The target was the PsbP C-terminal domain-containing protein from Candidatus Bathyarchaeota archaeon, in this sequence: MFETLKIHGIEIKYPEEWVIHPIIKLERLRGELGFSLNKQDATPKLILSWKPLDQSKRKYGSAEEQAEATIKIMQKDGSLKSLEVVTHEKIEINGHNAVLYNIKVTLYKPALIMIKPKFIVKTVKFAMLFCEESDRSITIYSETEESDEKKDLFKEILSSLICHQPKTLNI
The starting binder was a 69-residue minibinder: MTEEEKIEKLYQEVLELAKRFKIPVNEETKKIVRNYIKRIGPDVAGLDPFDKFPVFMIIRMYLKEAAKS

This is the structural model for those sequences.
Amino acid sequence: MFETLKIHGIEIKYPEEWVIHPIIKLERLRGELGFSLNKQDATPKLILSWKPLDQSKRKYGSAEEQAEATIKIMQKDGSLKSLEVVTHEKIEINGHNAVLYNIKVTLYKPALIMIKPKFIVKTVKFAMLFCEESDRSITIYSETEESDEKKDLFKEILSSLICHQPKTLNI
Amino acid sequence: MTEEEKIEKLYQEVLELAKRFKIPVNEETKKIVRNYIKRIGPDVAGLDPFDKFPVFMIIRMYLKEAAKS
Repeated sequence: MFETLKIHGIEIKYPEEWVIHPIIKLERLRGELGFSLNKQDATPKLILSWKPLDQSKRKYGSAEEQAEATIKIMQKDGSLKSLEVVTHEKIEINGHNAVLYNIKVTLYKPALIMIKPKFIVKTVKFAMLFCEESDRSITIYSETEESDEKKDLFKEILSSLICHQPKTLNI
Repeated sequence: MTEEEKIEKLYQEVLELAKRFKIPVNEETKKIVRNYIKRIGPDVAGLDPFDKFPVFMIIRMYLKEAAKS
């Protein structure tokens, strides 16, 4: 069963057992929320983030360009052994064009002494879109230890996103 | 600001990130994180806050793994 978060004209559905907590102060043009699996595991599983659109557009003409730059910044980070783009999709979310990446990152396992390097593989999914109507750039992302062919909860949550309120009409 | 001051500021930002994301940090973890920050710090410390998002996503994954041991 899904609950609906509503904040500053943004709406998103999430599993009812999940717990929401702010990562930073939640303002109309800037905010970040973490969603954790339950009260006992408060480490966020999924992050919803938004920021002023003009900050993104100063550097990027589109959400696709911003996502590509995100990948390039991550690839240049010496903390990763490697990064592989598994899938890259252009999708539409409630009237907005969005880009969705599924990536596999390999990072060095943290250790005080690196006698023999060990690695950890993570699957990261993130989506980005520009909302002109609300003047916001929106990012949703999550990470897991494993990616498989089971139901894609991330994509289901993502498809529920409403990034601005068009409710001045006949509803 | 000196290079050492920028690295220390970044280290404090990373510790704050761990608190915000509820990632436990003990003394062994702090040593692991400090060594990591010294390695990447000059390139990250100067980034625009907007551009830190992809790097902090990676740092968060590293912190979570460090907390397991």

The site on the target joined a sheet surface (including Glu32, Ile47, Lys122, Val124, Tyr141 and Glu143) to a helix bearing Thr70, Ile73 and Met74, and was flanked by loops at Ala42 to Pro44 and Lys109 to Leu112. It was thus a nonpolar surface interspersed with charges. The binder covered it mainly with its third helix, in which Phe53, Pro54, Met57, Ile58 and Met61 packed against the target while Arg60, Lys64, Glu65 and Lys68 formed salt bridges. Every structure here, and every verdict on whether a mutation strengthened, weakened or preserved binding, was computed rather than measured.

The first mutant combined Arg20 to Thr, Arg60 to Lys and Ala66 to Glu. In the starting binder, Arg20 grazed target Ile23 and Ile24, Arg60 hydrogen-bonded to the backbone of Pro44 and formed a salt bridge with Glu143, and Ala66 packed against Pro110. Binding to the target under these mutations was predicted to be severely impaired, and the start was retained. The variant could not be placed reliably on the target, so no new contacts could be read. Glu66 would have set a charge where a nonpolar side chain had met a proline, a possible but unisolated cause.

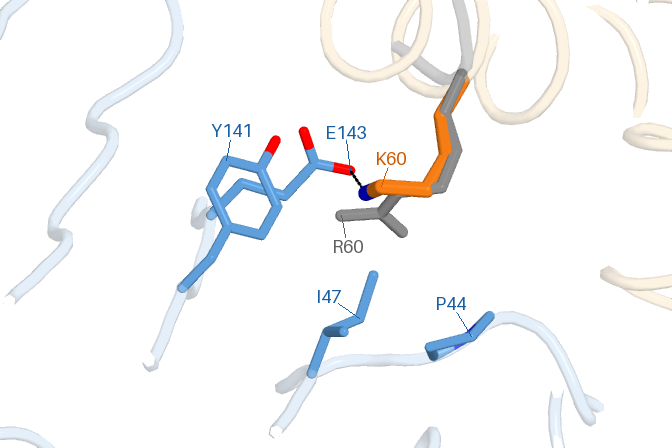
Arg60 to Lys, with target residues Pro44, Ile47, Tyr141 and Glu143; old side chain gray, new one orange, target residues blue. These views use one predicted model apiece and draw its polar contacts as dashes; the description keeps to bonds found in a majority of the models.

Phe21 to Ala was tested alone. Phe21, on the first helix, packed against target Ile23, Pro44 and Ile47. Engagement of the target by this variant was predicted to wane, and the start remained the running best. Ala21 only grazed Ala42, Thr43 and Pro44. Arg60 exchanged its salt bridge with Glu143 for a hydrogen bond to Tyr141, while binder Asp48 gained a salt bridge with target Arg58 and Lys64 a hydrogen bond to the backbone of Pro44. These polar gains probably did not repay the lost aromatic surface.

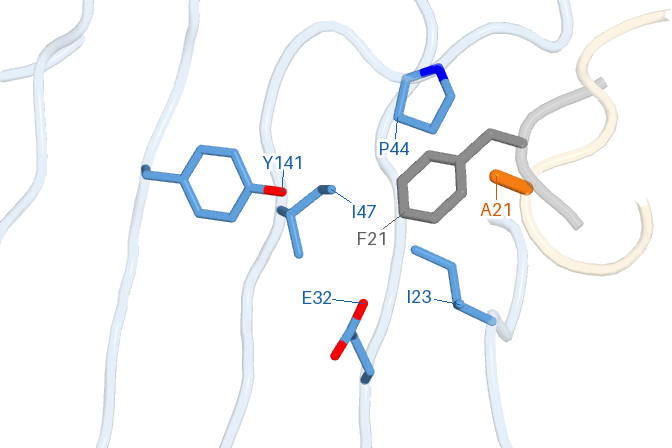
Phe21 to Ala, with target residues Ile23, Glu32, Pro44, Ile47 and Tyr141.

It is Val55 to Ala whose consequences come next. Val55, on the third helix, merely brushed target Ile73 and Asp77. Binding was predicted to improve, and this mutant became the running best. Ala55 still brushed Ile73. Nearby, Tyr36 now packed against Asp77 and Phe53 against Ser49, although Met61 lost Val105. The smaller side chain may have let its neighbors settle closer, but the contacts only suggest this.

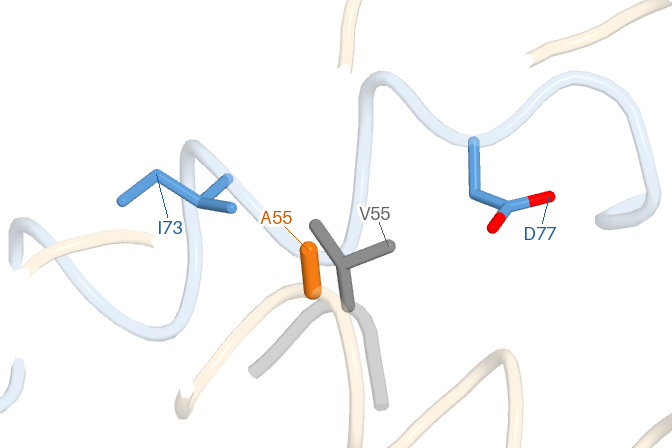
Val55 to Ala, with target residues Ile73 and Asp77.

The next mutant carried Ile32 to Phe, Arg60 to Lys and Glu65 to Asp. Ile32 packed against target Pro110, Ala111 and Leu112, and Arg60 against Ile47. Glu65 packed against Pro110, Ile120 and Lys122 and formed a salt bridge with Lys122, despite the like charge of nearby Glu145. Binding under these mutations was predicted to be severely impaired, so the running best stood. Again no trustworthy placement emerged. Two of the mutations preserved charge and the third added bulk, but the loss could not be assigned to any of them.

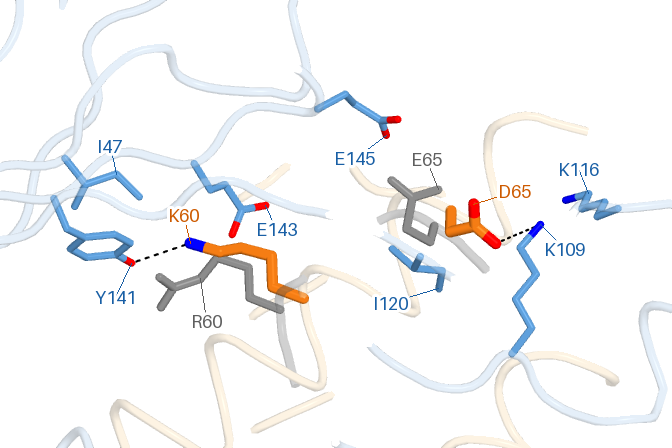
Arg60 to Lys and Glu65 to Asp, with target residues including Ile47, Ile120, Tyr141, Glu143 and Glu145.

Phe21 to Tyr was then combined with Gly46 to Ser and Ser69 to Gln. Phe21 packed against target Ile23, Pro44 and Ile47; Gly46 and Ser69 had no steady target contact. Engagement of the target by this variant was predicted to strengthen, and it became the running best. Tyr21 kept Ile23 and Ile47 and gained a hydrogen bond to Glu32, whereas Ser46 and Gln69 remained without steady contact. Lys22 now packed against His21, its backbone bonding to Thr43, and Arg60 packed against Tyr141; Phe53 lost Ser49 and Thr139. An aromatic ring with a polar hydroxyl plausibly suited this mixed surface, though the three mutations were not separated.

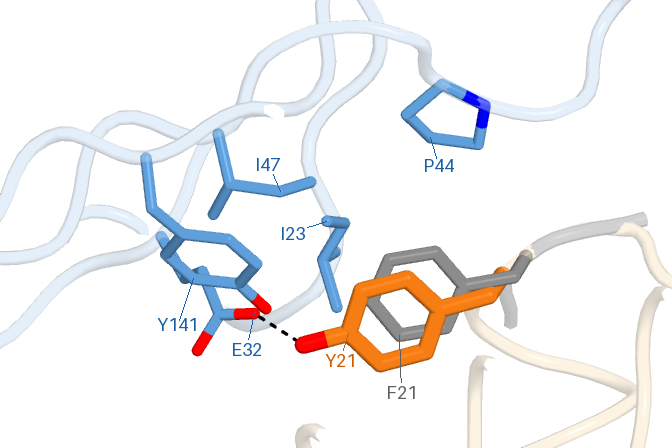
Phe21 to Tyr, with target residues Ile23, Glu32, Pro44, Ile47 and Tyr141.

The following mutant joined Lys22 to Asn, Lys52 to Ile and Ala66 to Leu. Lys22 packed against target His21 and Ala42 and made its backbone hydrogen bond to Thr43; Lys52 touched nothing steadily; Ala66 packed against Pro110. For this combination, binding was predicted to improve, and it became the running best. Asn22 only skimmed Gln40 and Ala42, Ile52 made no steady contact, and Leu66 kept Pro110. Tyr21 moved to Thr43, giving up Ile23 and the bond to Glu32, while Lys31 reached Leu112 and Leu47 reached Ile73. The larger nonpolar surface of Leu66 may have helped, but its share is unknown.

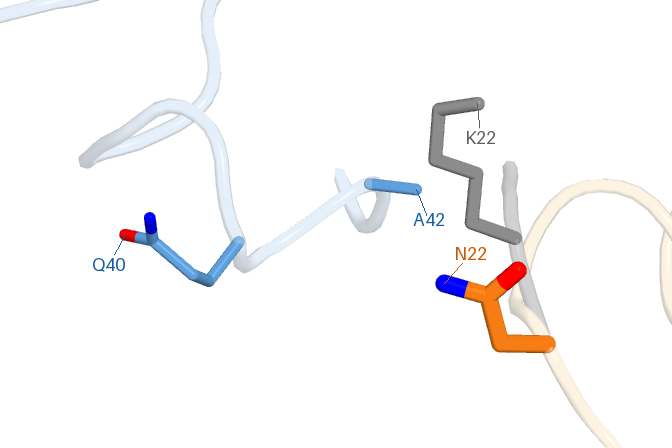
Lys22 to Asn, with target residues Gln40 and Ala42 and the old binder laid onto the new pose.

Gln12 to Glu, Ile59 to Leu and Lys64 to Val were introduced together. Gln12 and Ile59 had no steady contact. Lys64 packed against target Thr43 and Glu143, hydrogen-bonded to the backbone of Pro44 and formed a salt bridge with Glu143. Binding under these mutations was predicted to be impaired, and the running best was kept. The binder shifted on the target. Val64 packed against Ala42 instead, Leu59 made a backbone hydrogen bond to Asp77, and Glu12 still touched nothing. Uncharged valine could not replace the salt bridge, which may explain part of the loss.

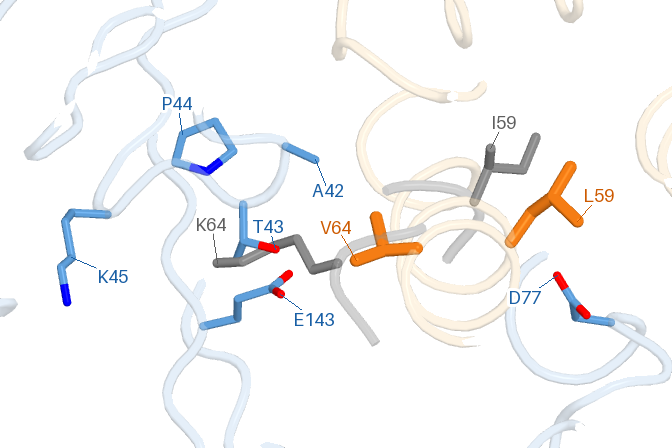
Lys64 to Val and Ile59 to Leu, with target residues including Ala42, Thr43, Pro44, Asp77 and Glu143.

The next variant carried Asp43 to Glu, Phe53 to His and Ile58 to Leu. Asp43 grazed target Lys76; Phe53 packed against Glu32, Ile47, Ser49, Thr139 and Tyr141; Ile58 packed against Met74, Asp77 and Leu80. Its engagement of the target was predicted to wane, leaving the running best in place. Glu43 gained a salt bridge with Lys76 and Leu58 kept all its partners, but His53 retained none of Phe53's and packed only against Lys51. Tyr36 also lost Asp77. The more polar histidine was probably a poor substitute on this broad surface.

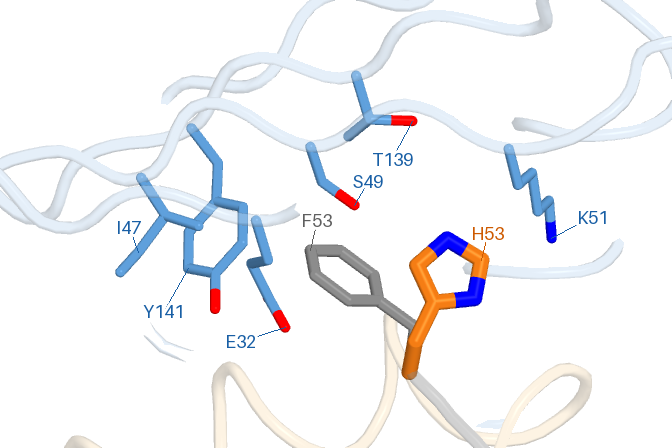
Phe53 to His, with target residues including Glu32, Ile47, Lys51, Thr139 and Tyr141.

Arg20 to Trp, Ile40 to Lys and Lys64 to His formed the next mutant. Arg20 brushed target Ile23 and Ala42, Ile40 brushed Asp77 and Gly78, and Lys64 held Thr43, the Pro44 backbone and Glu143. Binding was predicted to worsen greatly, and the running best stood. Trp20 packed against His21, Pro22 and Ile23, and Lys40 formed a salt bridge with Asp77, yet His64 kept only Thr43. Elsewhere, Asp48 lost its salt bridge with Lys59 and Leu47 lost Ile73. The gains evidently did not compensate, and losing the Lys64 salt bridge may have contributed.

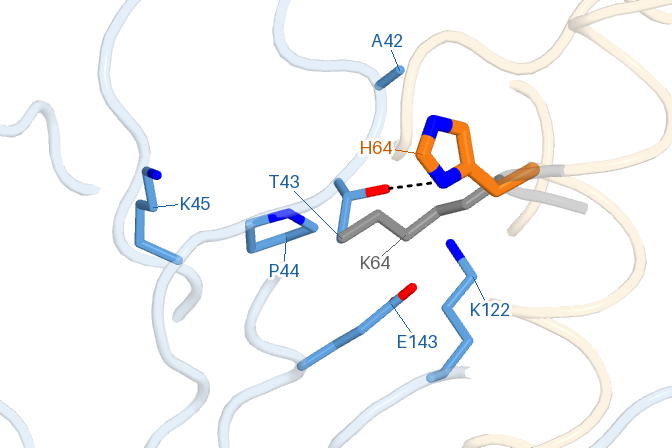
Lys64 to His, with target residues including Ala42, Thr43, Pro44, Lys122 and Glu143.

Met57 to Ser was examined alone. Met57, on the third helix, packed against target Met74, Phe126 and Tyr141. Binding under this mutation was predicted to be impaired, and the running best was unchanged. Ser57 reached only Tyr141, while Phe53 lost Thr139 and Met61 lost Glu143. A small polar side chain probably left this nonpolar patch poorly covered.

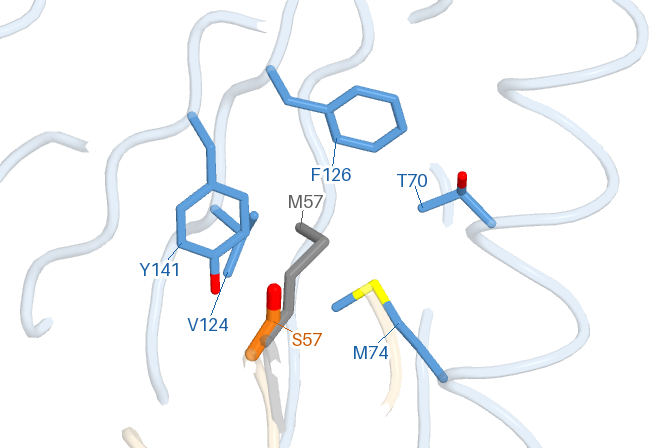
Met57 to Ser, with target residues Thr70, Met74, Val124, Phe126 and Tyr141.

Ile32 to Val, Arg39 to Lys and Asp48 to Ser were then combined. Ile32 packed against target Ala111 and Leu112, Arg39 skimmed Gly78, Ser79 and Met114, and Asp48 formed a salt bridge with Lys59. Engagement of the target by this variant was predicted to fall sharply, and the running best was retained. Val32 kept only Leu112, Lys39 skimmed only Gly78, and Ser48 touched nothing steadily. Asp51 moved onto Lys59 and off Ile73. Loss of the charge at position 48 is a likely contributor, though not an isolated one.

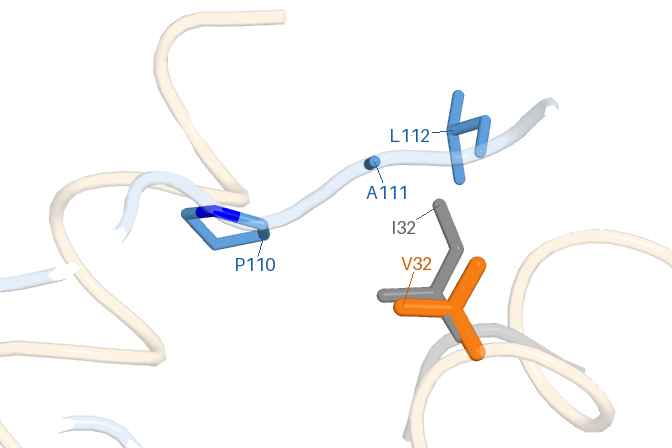
Ile32 to Val, with target residues Pro110, Ala111 and Leu112.

It is Lys64 to Val, now by itself, whose consequences follow. Lys64 was still bound to target Thr43, the Pro44 backbone and Glu143. Binding was predicted to worsen, and the running best held its place. Val64 packed against Ala42 alone. Tyr21 gained Ile23 and Ile47 but left Thr43, and Phe53 lost Ser49 and Thr139. With no other mutation present, the loss could be assigned to this position, probably because valine carries no charge to pair with Glu143.

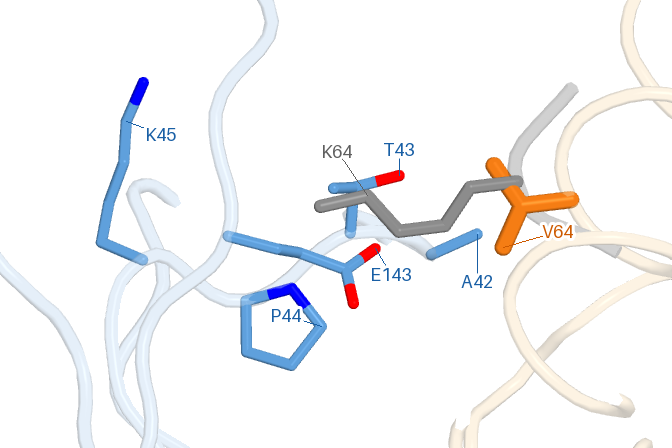
Lys64 to Val, with target residues Ala42, Thr43, Pro44, Lys45 and Glu143.

Ile59 to Leu was likewise tested alone. Ile59, on the third helix, had no steady target contact. Binding under this mutation was predicted to be severely impaired, and the running best remained. Leu59 made no steady contact either. Ile32 lost Ala111, Leu47 lost Ile73, and the Phe50 backbone lost its hydrogen bond to Lys51, while Arg20 gained one to the backbone of Ile23. These scattered changes do not explain so large a loss.

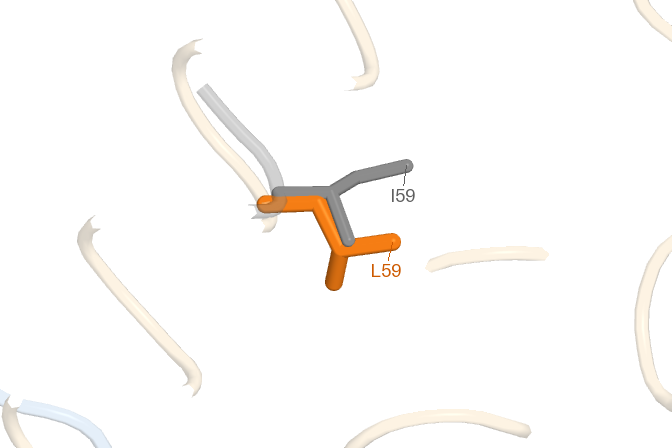
Ile59 to Leu, with no target residue close enough to be drawn.

The next mutant combined Tyr21 to Phe, Ala55 to Val and Tyr62 to Lys. Tyr21 packed against target Thr43 and Pro44, Ala55 grazed Ile73, and Tyr62 packed against Ser79 and Pro110. Engagement of the target was predicted to decline steeply, and the running best stood. Phe21 kept its partners and added Ala42, and Val55 still grazed Ile73. Lys62 held Ser79, reached Leu107 and hydrogen-bonded to the Tyr108 backbone, but left Pro110. Phe53 lost Glu32 and Ile47. Replacing an aromatic ring beside a proline with a charged chain may have been costly, but the mutations were not separated.

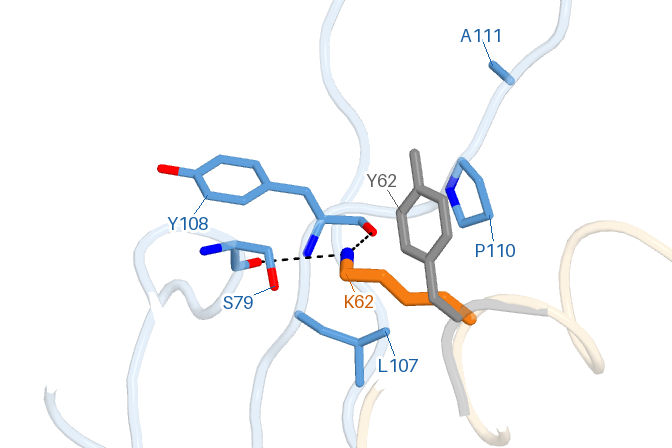
Tyr62 to Lys, with target residues Ser79, Leu107, Tyr108, Pro110 and Ala111.

Lys31 to Pro, Glu65 to Leu and Lys68 to Glu came next. Lys31 packed against target Leu112. Glu65 packed against Leu107, Pro110, Ile120 and Lys122 and formed a salt bridge with Lys122; Lys68 formed one with Glu145. Binding was predicted to worsen greatly, and the running best was kept. Pro31 only brushed Leu112, Leu65 kept the packing but not the salt bridge, and Glu68 had no steady contact. Losing both charge pairs probably weakened this edge, though proline within a helix may also have done harm.

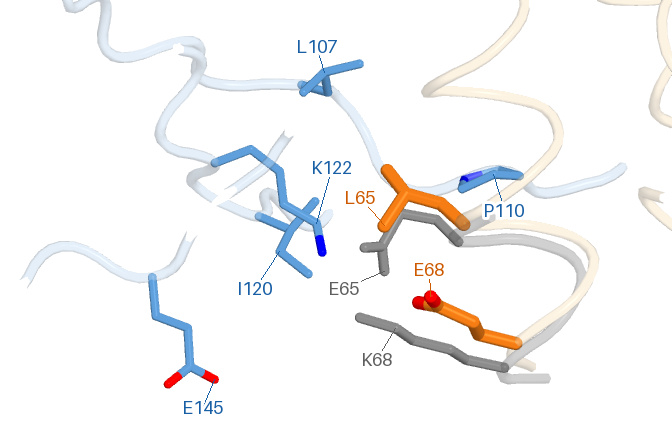
Glu65 to Leu and Lys68 to Glu, with target residues Leu107, Pro110, Ile120, Lys122 and Glu145.

Tyr21 to Leu, Met61 to Leu and Lys64 to Ser were combined in the following mutant. Tyr21 packed against target Thr43 and Pro44, Met61 against Lys122, Val124 and Glu143, and Lys64 made its usual contacts with Thr43, Pro44 and Glu143. Binding under these mutations was predicted to be severely impaired, so the running best stayed. Leu21 merely grazed Ala42, Leu61 kept Val124 and Glu143, and Ser64 merely grazed Thr43. The loss of the aromatic ring and of the lysine charge both fit the result.

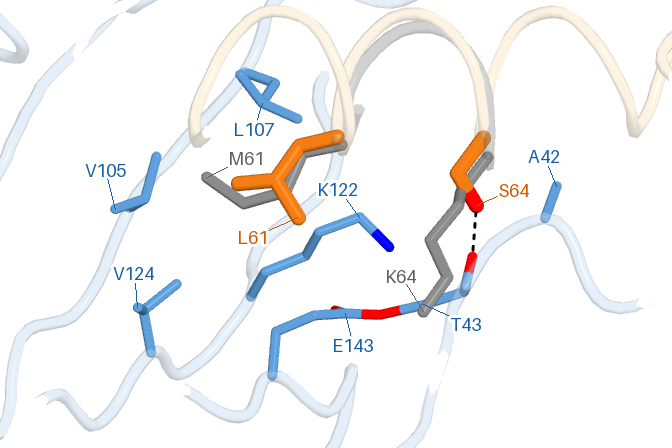
Met61 to Leu and Lys64 to Ser, with target residues including Thr43, Lys122, Val124 and Glu143.

Another mutant carried Ile32 to Phe, Ala55 to Leu and Arg60 to Lys. Ile32 packed against target Ala111 and Leu112, Ala55 brushed Ile73, and Arg60 formed a salt bridge with Glu32 and packed against Ile47. Engagement of the target was predicted to drop sharply, and the running best was retained. Phe32 lost all steady contact. Leu55 packed against Ile73 and Asp77, and Lys60 turned to Tyr141, with a hydrogen bond. Lys31 lost Leu112 and Leu47 lost Ile73. The bulkier phenylalanine probably did not fit where isoleucine had, but no mutation was isolated.

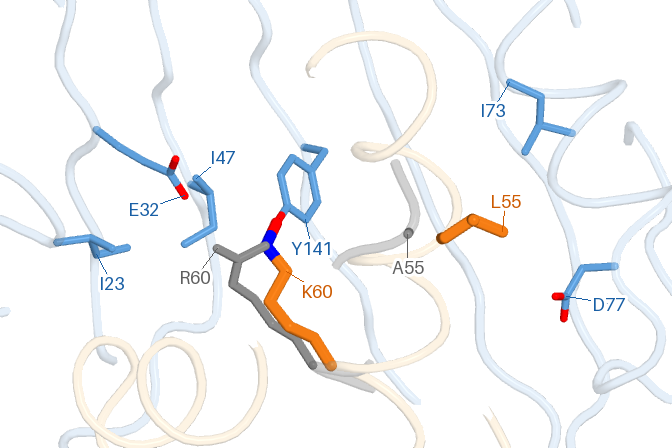
Arg60 to Lys and Ala55 to Leu, with target residues including Glu32, Ile47, Ile73, Asp77 and Tyr141.

It is Ala45 to Val, a single mutation on the second helix, whose consequences are reported next. Ala45 had no steady target contact. Binding was predicted to worsen greatly, and the running best was unchanged. Val45 made no steady contact either. Tyr21 exchanged Thr43 for Ile23, Ile47 and a hydrogen bond to Glu32, while Lys31 lost Leu112 and Tyr36 lost its packing against Asp77. The contacts offer no clear reason for the size of the loss.

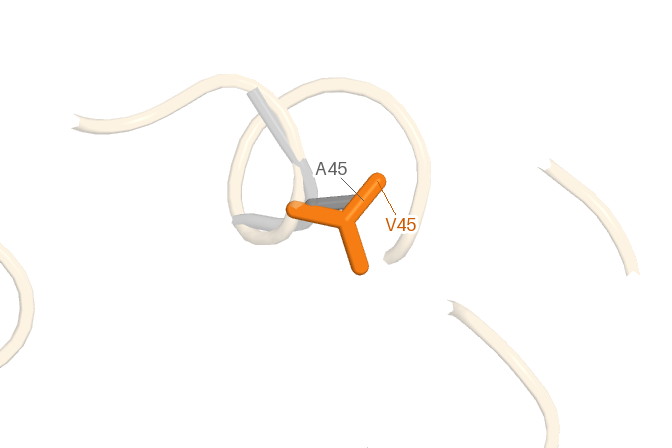
Ala45 to Val, with no target residue close enough to be drawn.

Tyr62 to Met, Leu66 to His and Gln69 to Arg were introduced together. Tyr62 packed against target Ser79 and Pro110, Leu66 packed against Pro110, and the Gln69 side chain hydrogen-bonded to the Pro110 backbone. Binding under these mutations was predicted to be severely impaired, and the running best stood. Met62 kept both partners, but His66 only grazed Pro110 and Arg69 had no steady contact. Weaker cover of Pro110 is a plausible cause, shared among the mutations.

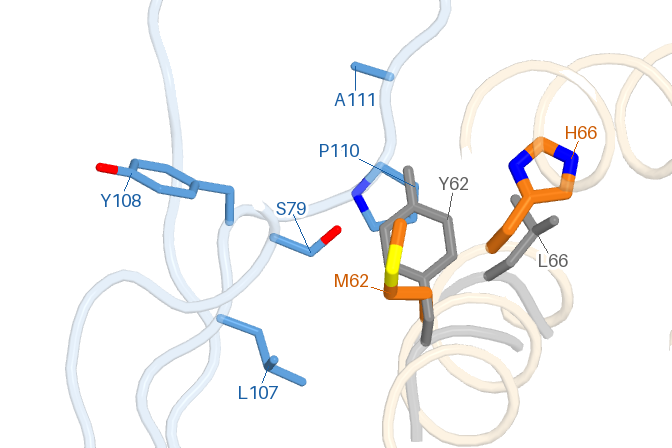
Tyr62 to Met and Leu66 to His, with target residues including Ser79, Leu107, Tyr108 and Pro110.

The overall best was therefore the mutant that introduced Asn22, Ile52 and Leu66, which also carried Tyr21, Ser46, Ala55 and Gln69 from earlier rounds. It was predicted to bind far better than the start: MTEEEKIEKLYQEVLELAKRYNIPVNEETKKIVRNYIKRIGPDVASLDPFDIFPAFMIIRMYLKELAKQ

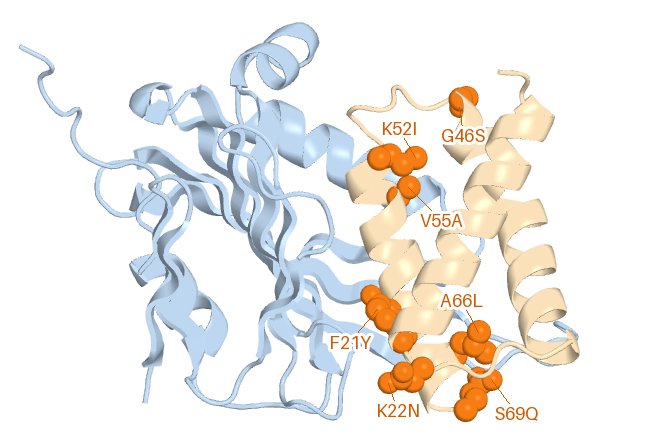
The whole final complex, with the target pale blue, the binder pale orange, and side chains that differ from the start as orange spheres.

Taken together, the predictions favored a binder whose third helix lays nonpolar side chains over the target's sheet and neighboring helix. Met57 had the clearest support, since serine alone weakened predicted binding over Met74 and Phe126. Phe53 appeared to need its broad aromatic surface, although histidine there was tried only in company. At position 21 an aromatic residue was favored: alanine alone was worse, and tyrosine arrived with a gain it shared with other mutations. Beside Pro110, leucine at position 66 accompanied a gain, whereas glutamate and histidine accompanied large losses.

Charge appeared to matter at the rim. Lys64, facing Glu143, was the best supported: valine alone weakened predicted binding, and every combination that replaced this lysine fared worse. Asp48 opposite Lys59, Glu65 opposite Lys122 and Lys68 opposite Glu145 seemed worth keeping, as did Arg60, for which lysine never accompanied a gain; all of these were tested only in combinations. The same doubt applies to Ile32 and Tyr62, where no replacement accompanied a gain.

Finally, the predictions favored small side chains at positions 45 and 55 and isoleucine at position 59. Valine at 45 and leucine at 59 each caused a large predicted loss alone without touching the target, while alanine at 55 alone brought an improvement. What to avoid, on this evidence, is trimming the nonpolar core, removing charges that have partners, and assuming that a position without target contact is free to change.